# Designing a minibinder for a PEGA domain-containing protein

The target is a PEGA domain-containing protein from Streptosporangiaceae.

Target sequence: MPSLTIALEEGFSGEQVRILLDGEVVFDQADVRTRMQLGMARMLTVEVSPGTHRIQVQVTPQGEPVEMEIDPATAPVVRVSRDVGGLSISASDAPPRYL

Starting binder: QFDLARPLDRRRLVHALAYGERQPDEARYLRDPRVRRTADRFVALARRRGRSPEFMEALIEVVDVGEAEGEDAFLDALEALIDRLEQ

Co-folded model of the target and the binder:
């Protein structure tokens, strides 16, 4: 089965983050914070069926959720960051950056 | 920004992981033989293992140890991670 990598990267300061994949919760954690040494807060892999999936990311207590459609065959790496404008989400075939 | 083909930049990366943006005694740290050996091993491992979630989550824990307990604990945790994943 193909894999989807989801990286929560910059700008998290201890929030609760929930990630839904096709409406099902695949991640729901408090105290999500970016380690400045790595530019990374959390990273997970989800095995998915081939084809397009919908990912939604929610931050509690404040912030608009973001969502996008993802096809792991062309863009298996999803990056999520947070800034003053809210959450941003993108997908690509490039590996997550840690160095 | 680090050029990991250069041995000094490998050691600077390990120092940055231990201290973040604070580098109060970087020169002494970069000359430490333990740091020299550990940085070369760490970069070699990272290149072979890629950026897998398991490796990155383990590295987050090593960084957390360093923030909580200091540079010796960081190096102990980093070496333990390297030892575990080289096997």

All structures and outcomes here are computed predictions rather than measurements.

## Arg22Lys and Pro53Ala

This mutant ranks better than the starting design and becomes the baseline. Loop position 22 makes no lasting target contact with either side chain. In helix 4, Ala53 packs against the target's Met43 and Leu44 as proline did, while binder Glu57 gains packing against target Arg42. Alanine may suit the helix better, but neither substitution is tested alone.

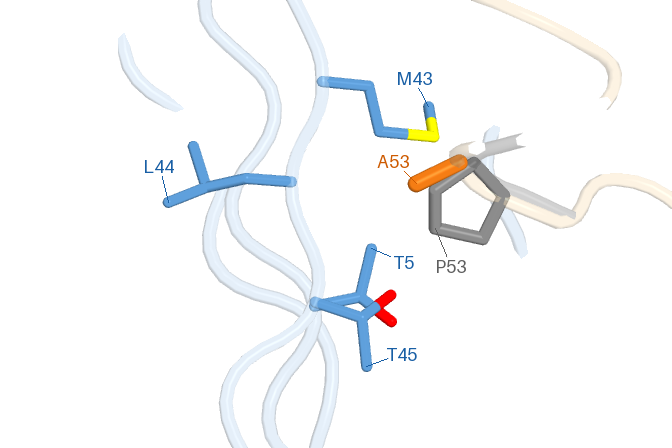
Pro53Ala beside target Met43 and Leu44, with the old side chain gray, the new one orange and target residues blue. Dashes in these pictures mark polar contacts in a single prediction; only those that persist from model to model count as bonds in the text.

## Ile60Val

Predicted affinity is essentially unchanged, so the baseline stays. Valine keeps isoleucine's contacts from helix 4 to target Arg35 and Leu38, suggesting that the extra carbon is dispensable.

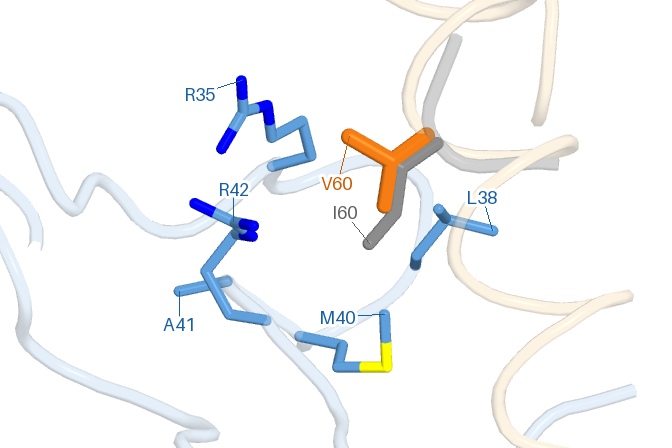
Ile60Val with target Arg35, Leu38 and Met40.

## Ala46Leu

The substitution is computed to be neutral and is not kept. Leucine reaches from helix 3 to target Leu99, whereas alanine had no steady contact. An added hydrophobic contact need not improve a design.

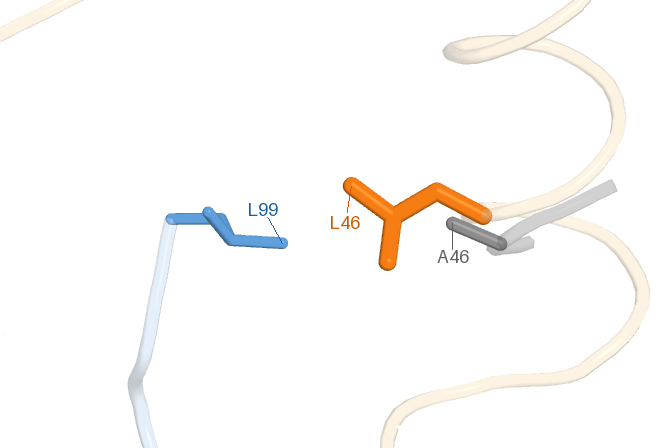
Ala46Leu with target Leu99.

## Leu17Tyr and Leu59Val

This pair is expected to give a weaker binder and is dropped. Position 17 in helix 1 and position 59 in helix 4 both still touch target Leu38, but the pose shifts and binder Leu13 loses target Leu99. Enlarging one side chain while shortening the other may distort the fit around Leu38.

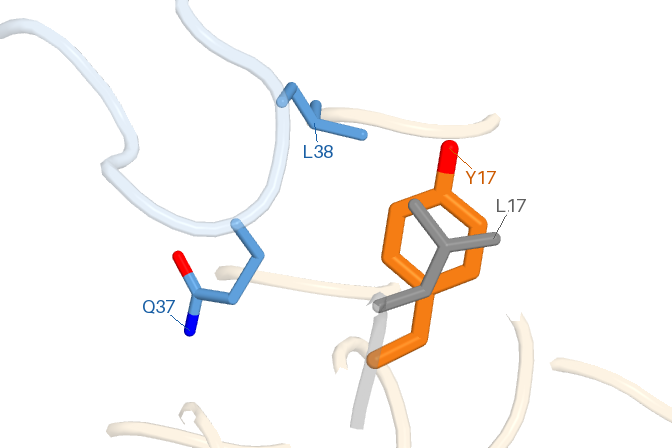
Leu17Tyr with target Gln37 and Leu38.

## Arg51Glu

Predicted affinity is higher, and this mutant becomes the baseline. In the binder's loop, arginine hydrogen-bonded to the backbone of target Pro96. Glutamate instead packs against target Arg97 and Leu99 and hydrogen-bonds to the backbone of Tyr98 and Leu99. A carboxylate can accept bonds from backbone NH groups, which probably helps secure the target's C-terminal tail. It also replaces a positive charge near Arg97.

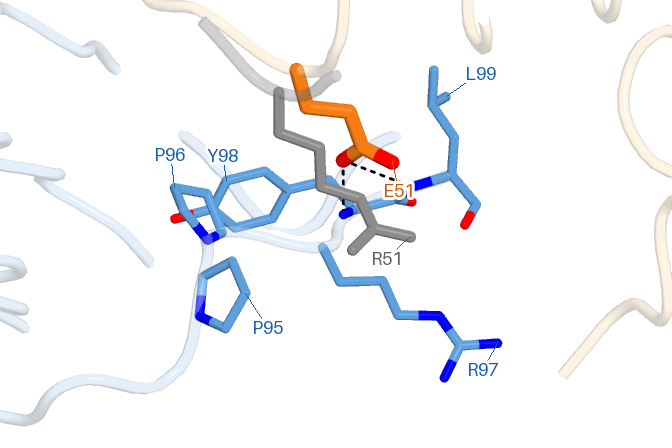
Arg51Glu with the target's tail, Pro95 to Leu99.

## Phe55Val

The mutant ranks level with the baseline and is set aside. Phenylalanine in helix 4 only grazed target Leu99, and valine has no steady contact. The ring seems to contribute little here.

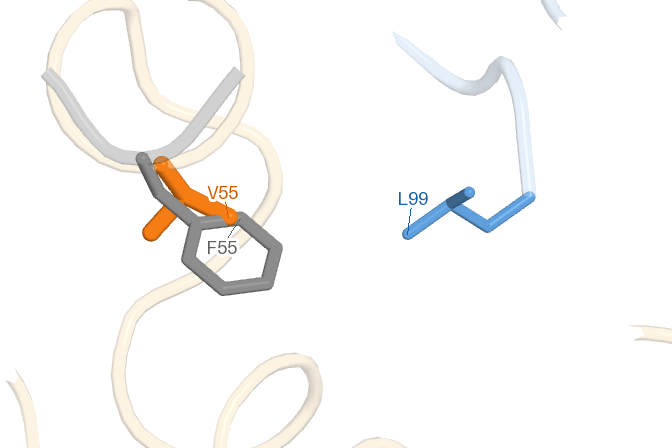
Phe55Val with target Leu99.

## Glu51Lys and Glu67Ala

Together these substitutions are computed to be unfavorable, and neither is kept. Lys51 rests against target Pro96 and Tyr98 without glutamate's backbone hydrogen bonds. In helix 4, Ala67 gives up the salt bridge to target Arg33. Either loss could account for the decline.

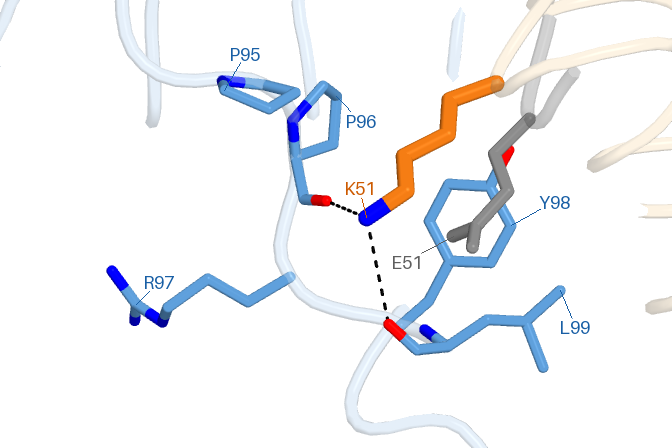
Glu51Lys with target Pro96, Arg97, Tyr98 and Leu99.

## Ala53Trp and Leu59Ser

This mutant ranks far worse and is discarded. Ala53 lay against target Met43 and Leu44, and Leu59 against target Leu38 and Leu99, but now the binder cannot be placed reliably. Tryptophan may crowd the first site, while small, polar serine may leave the second poorly filled.

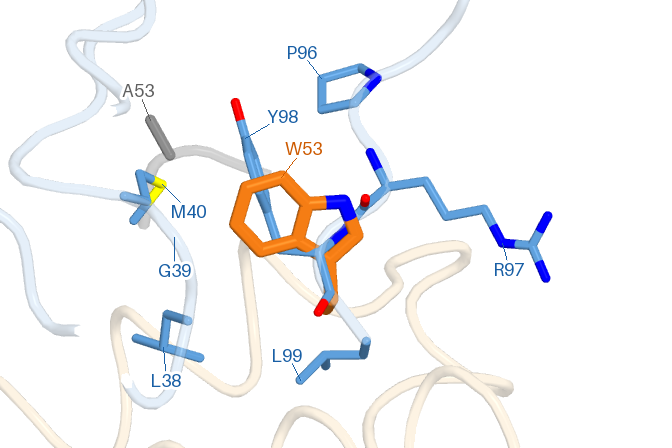
Ala53Trp laid onto the baseline's pose, with target Leu38, Met40 and Tyr98.

## Glu51Ser and Ala53Pro

Predicted affinity is lower, so the baseline stands. Ser51 hydrogen-bonds to the backbone of target Pro96 and packs against Pro96 and Tyr98, but lacks glutamate's bonds to Tyr98 and Leu99. Pro53 keeps alanine's partners, target Met43 and Leu44. The altered hold on the tail is a plausible cause, though proline may share the cost.

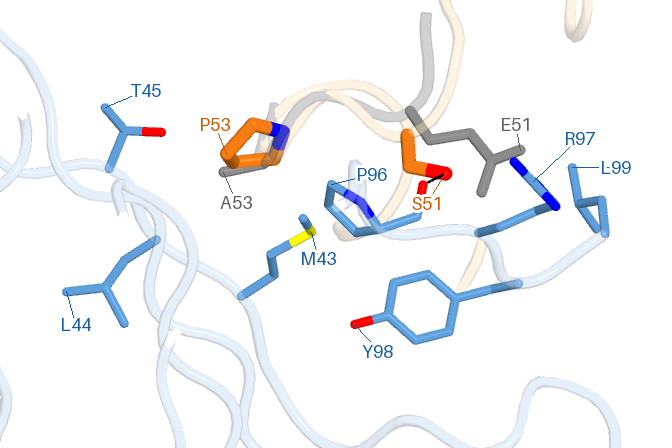
Glu51Ser and Ala53Pro with target Met43, Leu44 and Pro96 to Leu99.

## Glu21Phe and Met56Phe

The result is expected to be a much weaker binder and is not carried forward. Loop residue Glu21 touched target Met36, while Met56 in helix 4 packed against target Met40, Met43 and Tyr98. With both phenylalanines, no reliable binding arrangement emerges. A rigid ring may not fit where flexible methionine did, but the change at 21 could also be responsible.

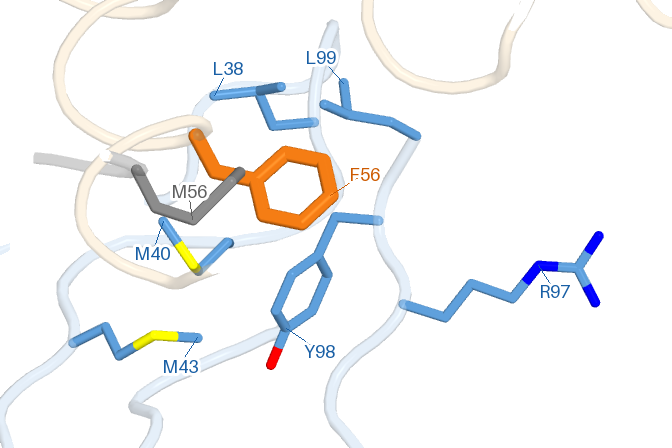
Met56Phe laid onto the baseline's pose, with target Met40, Met43 and Tyr98.

## His15Tyr and Ile60Val

This combination ranks better and becomes the baseline. Position 15 in helix 1 has no steady target contact before or after. Val60 keeps isoleucine's contact with target Arg35 but loses Met40, so the contacts do not explain the gain. Ile60Val alone was neutral on an earlier baseline, which hints at a role for Tyr15 without establishing one.

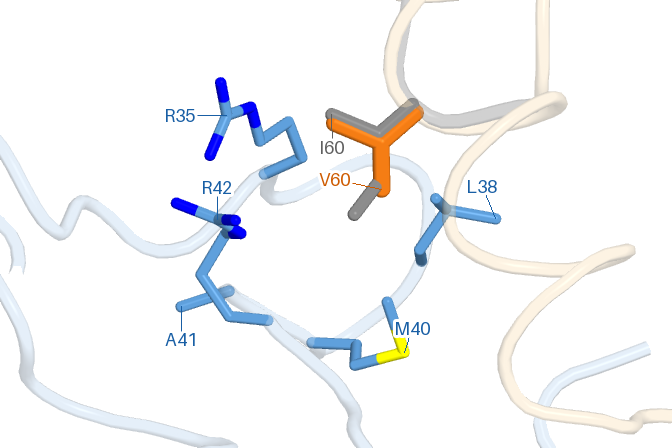
Ile60Val with target Arg35, Leu38 and Met40.

## Leu17Phe

The substitution is computed to be unfavorable, and leucine stays. Phenylalanine meets the same target residues, Gln37, Leu38 and Leu99, yet binder Leu13 loses its contact with Leu99. The same loss occurred in the Tyr17 mutant, suggesting that a ring here disturbs neighboring packing.

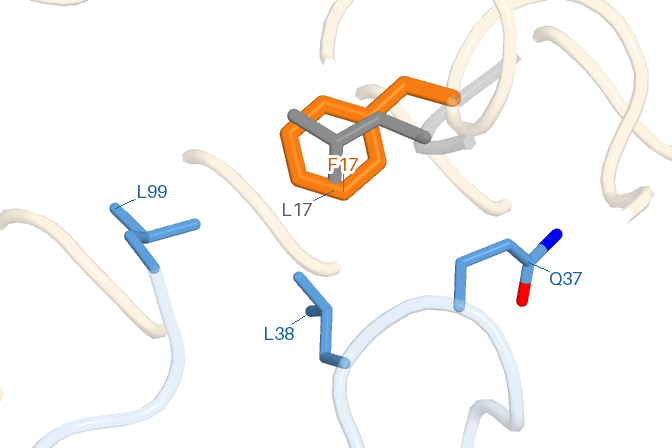
Leu17Phe with target Gln37, Leu38 and Leu99.

## Leu17Thr and Phe55Trp

Predicted affinity is much lower, and both substitutions are dropped. Thr17 only brushes target Gln37, Leu38 and Leu99, where leucine packed. Trp55 loses phenylalanine's contact with Leu99, and binder Met56 loses target Leu38. Threonine is probably too short and polar for this patch, although tryptophan's share is unknown.

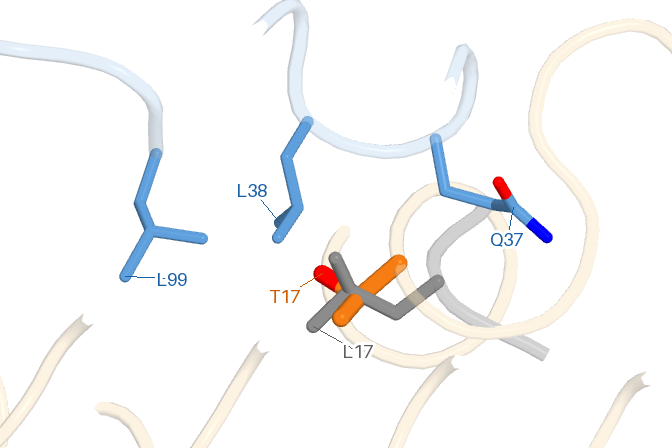
Leu17Thr with target Gln37, Leu38 and Leu99.

## Val63Tyr

This mutant ranks far worse than the baseline, which stays. Valine in helix 4 packed against target Arg35, Gln37 and Leu38, and tyrosine no longer meets Arg35. Binder Leu17 and Leu59 both lose target Leu38, and Leu17 also loses Leu99. The large ring appears to pry apart the surrounding hydrophobic cluster.

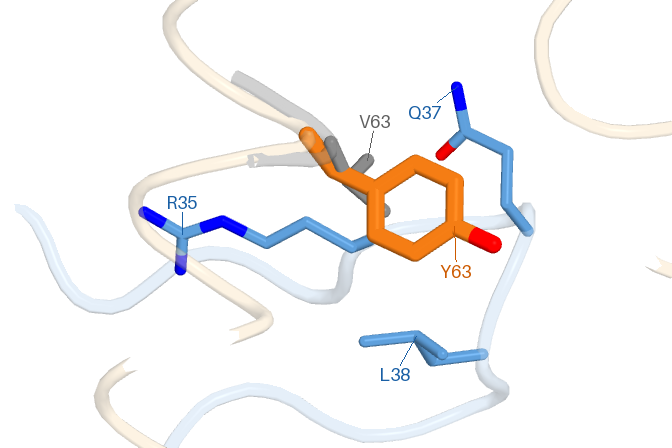
Val63Tyr with target Arg35, Gln37 and Leu38.

## Glu51Arg

Restoring arginine is computed to be strongly unfavorable, so glutamate is retained. Arginine hydrogen-bonds to the backbone of target Pro96 and Leu99, but loses the bond to Tyr98 and the packing against Arg97 and Leu99. Like lysine and serine, it settles against Pro96, supporting the inference that the tail is better held by a carboxylate.

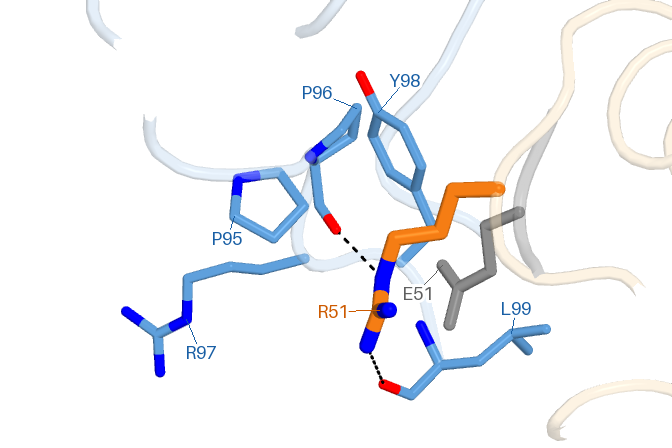
Glu51Arg with the target's tail, Pro95 to Leu99.

## Ala53Phe

The mutant is expected to be a far weaker binder and is not kept. Phenylalanine still touches target Met43 and Leu44, but binder Glu57 loses its packing against target Arg42. Consistent with the Trp53 mutant, there seems to be little room for a ring against this strand.

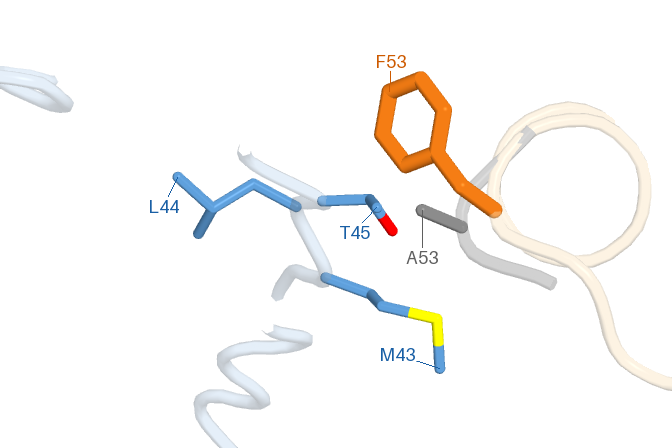
Ala53Phe with target Met43, Leu44 and Thr45.

## The resulting design

The best design overall is the baseline carrying His15Tyr, Arg22Lys, Arg51Glu, Pro53Ala and Ile60Val. It ranks far better than the start, and its interface is predicted with confidence.

Final binder: QFDLARPLDRRRLVYALAYGEKQPDEARYLRDPRVRRTADRFVALARRRGESAEFMEALVEVVDVGEAEGEDAFLDALEALIDRLEQ

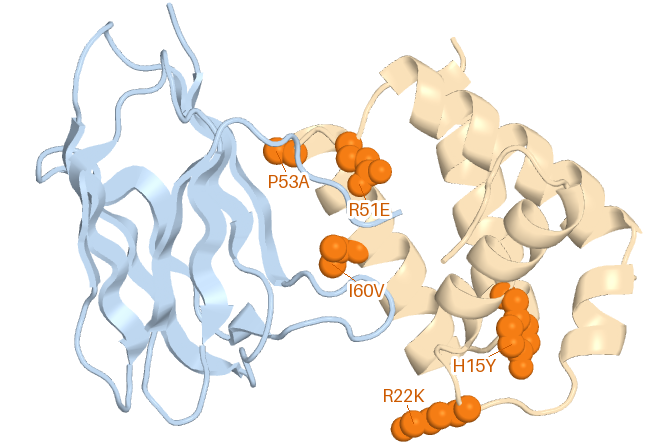
The whole final complex, with the target pale blue, the binder pale orange and side chains that differ from the start as orange spheres.

## What this target wants from a binder

The predictions favor a closely fitted hydrophobic cluster around target Leu38 and Leu99, supplied by binder Leu13, Leu17, Met56, Leu59 and Val63. Leucine is preferred at 17 and compact valine at 63, and aromatic replacements at either position rank worse. Met56, which also meets target Met40, Met43 and Tyr98, and Leu59 look worth preserving, though each was changed only alongside another residue. Position 53 favors a small side chain such as alanine against target Met43 and Leu44.

Around this cluster, the predictions favor acidic side chains. The clearest case is binder Glu51, which hydrogen-bonds to the backbone of the target's tail. In the model, binder Glu57 forms a salt bridge with target Arg42, Asp64 with Arg33 and Arg35, and Glu67 with Arg33, although their individual contributions are untested.

There is some latitude elsewhere in the binder, since leucine at 46 and valine at 55 or 60 are tolerated. The changes to avoid, according to the predictions, are a positive charge at 51, aromatic rings at 17, 53 or 63, and probably small polar residues in place of the cluster's leucines.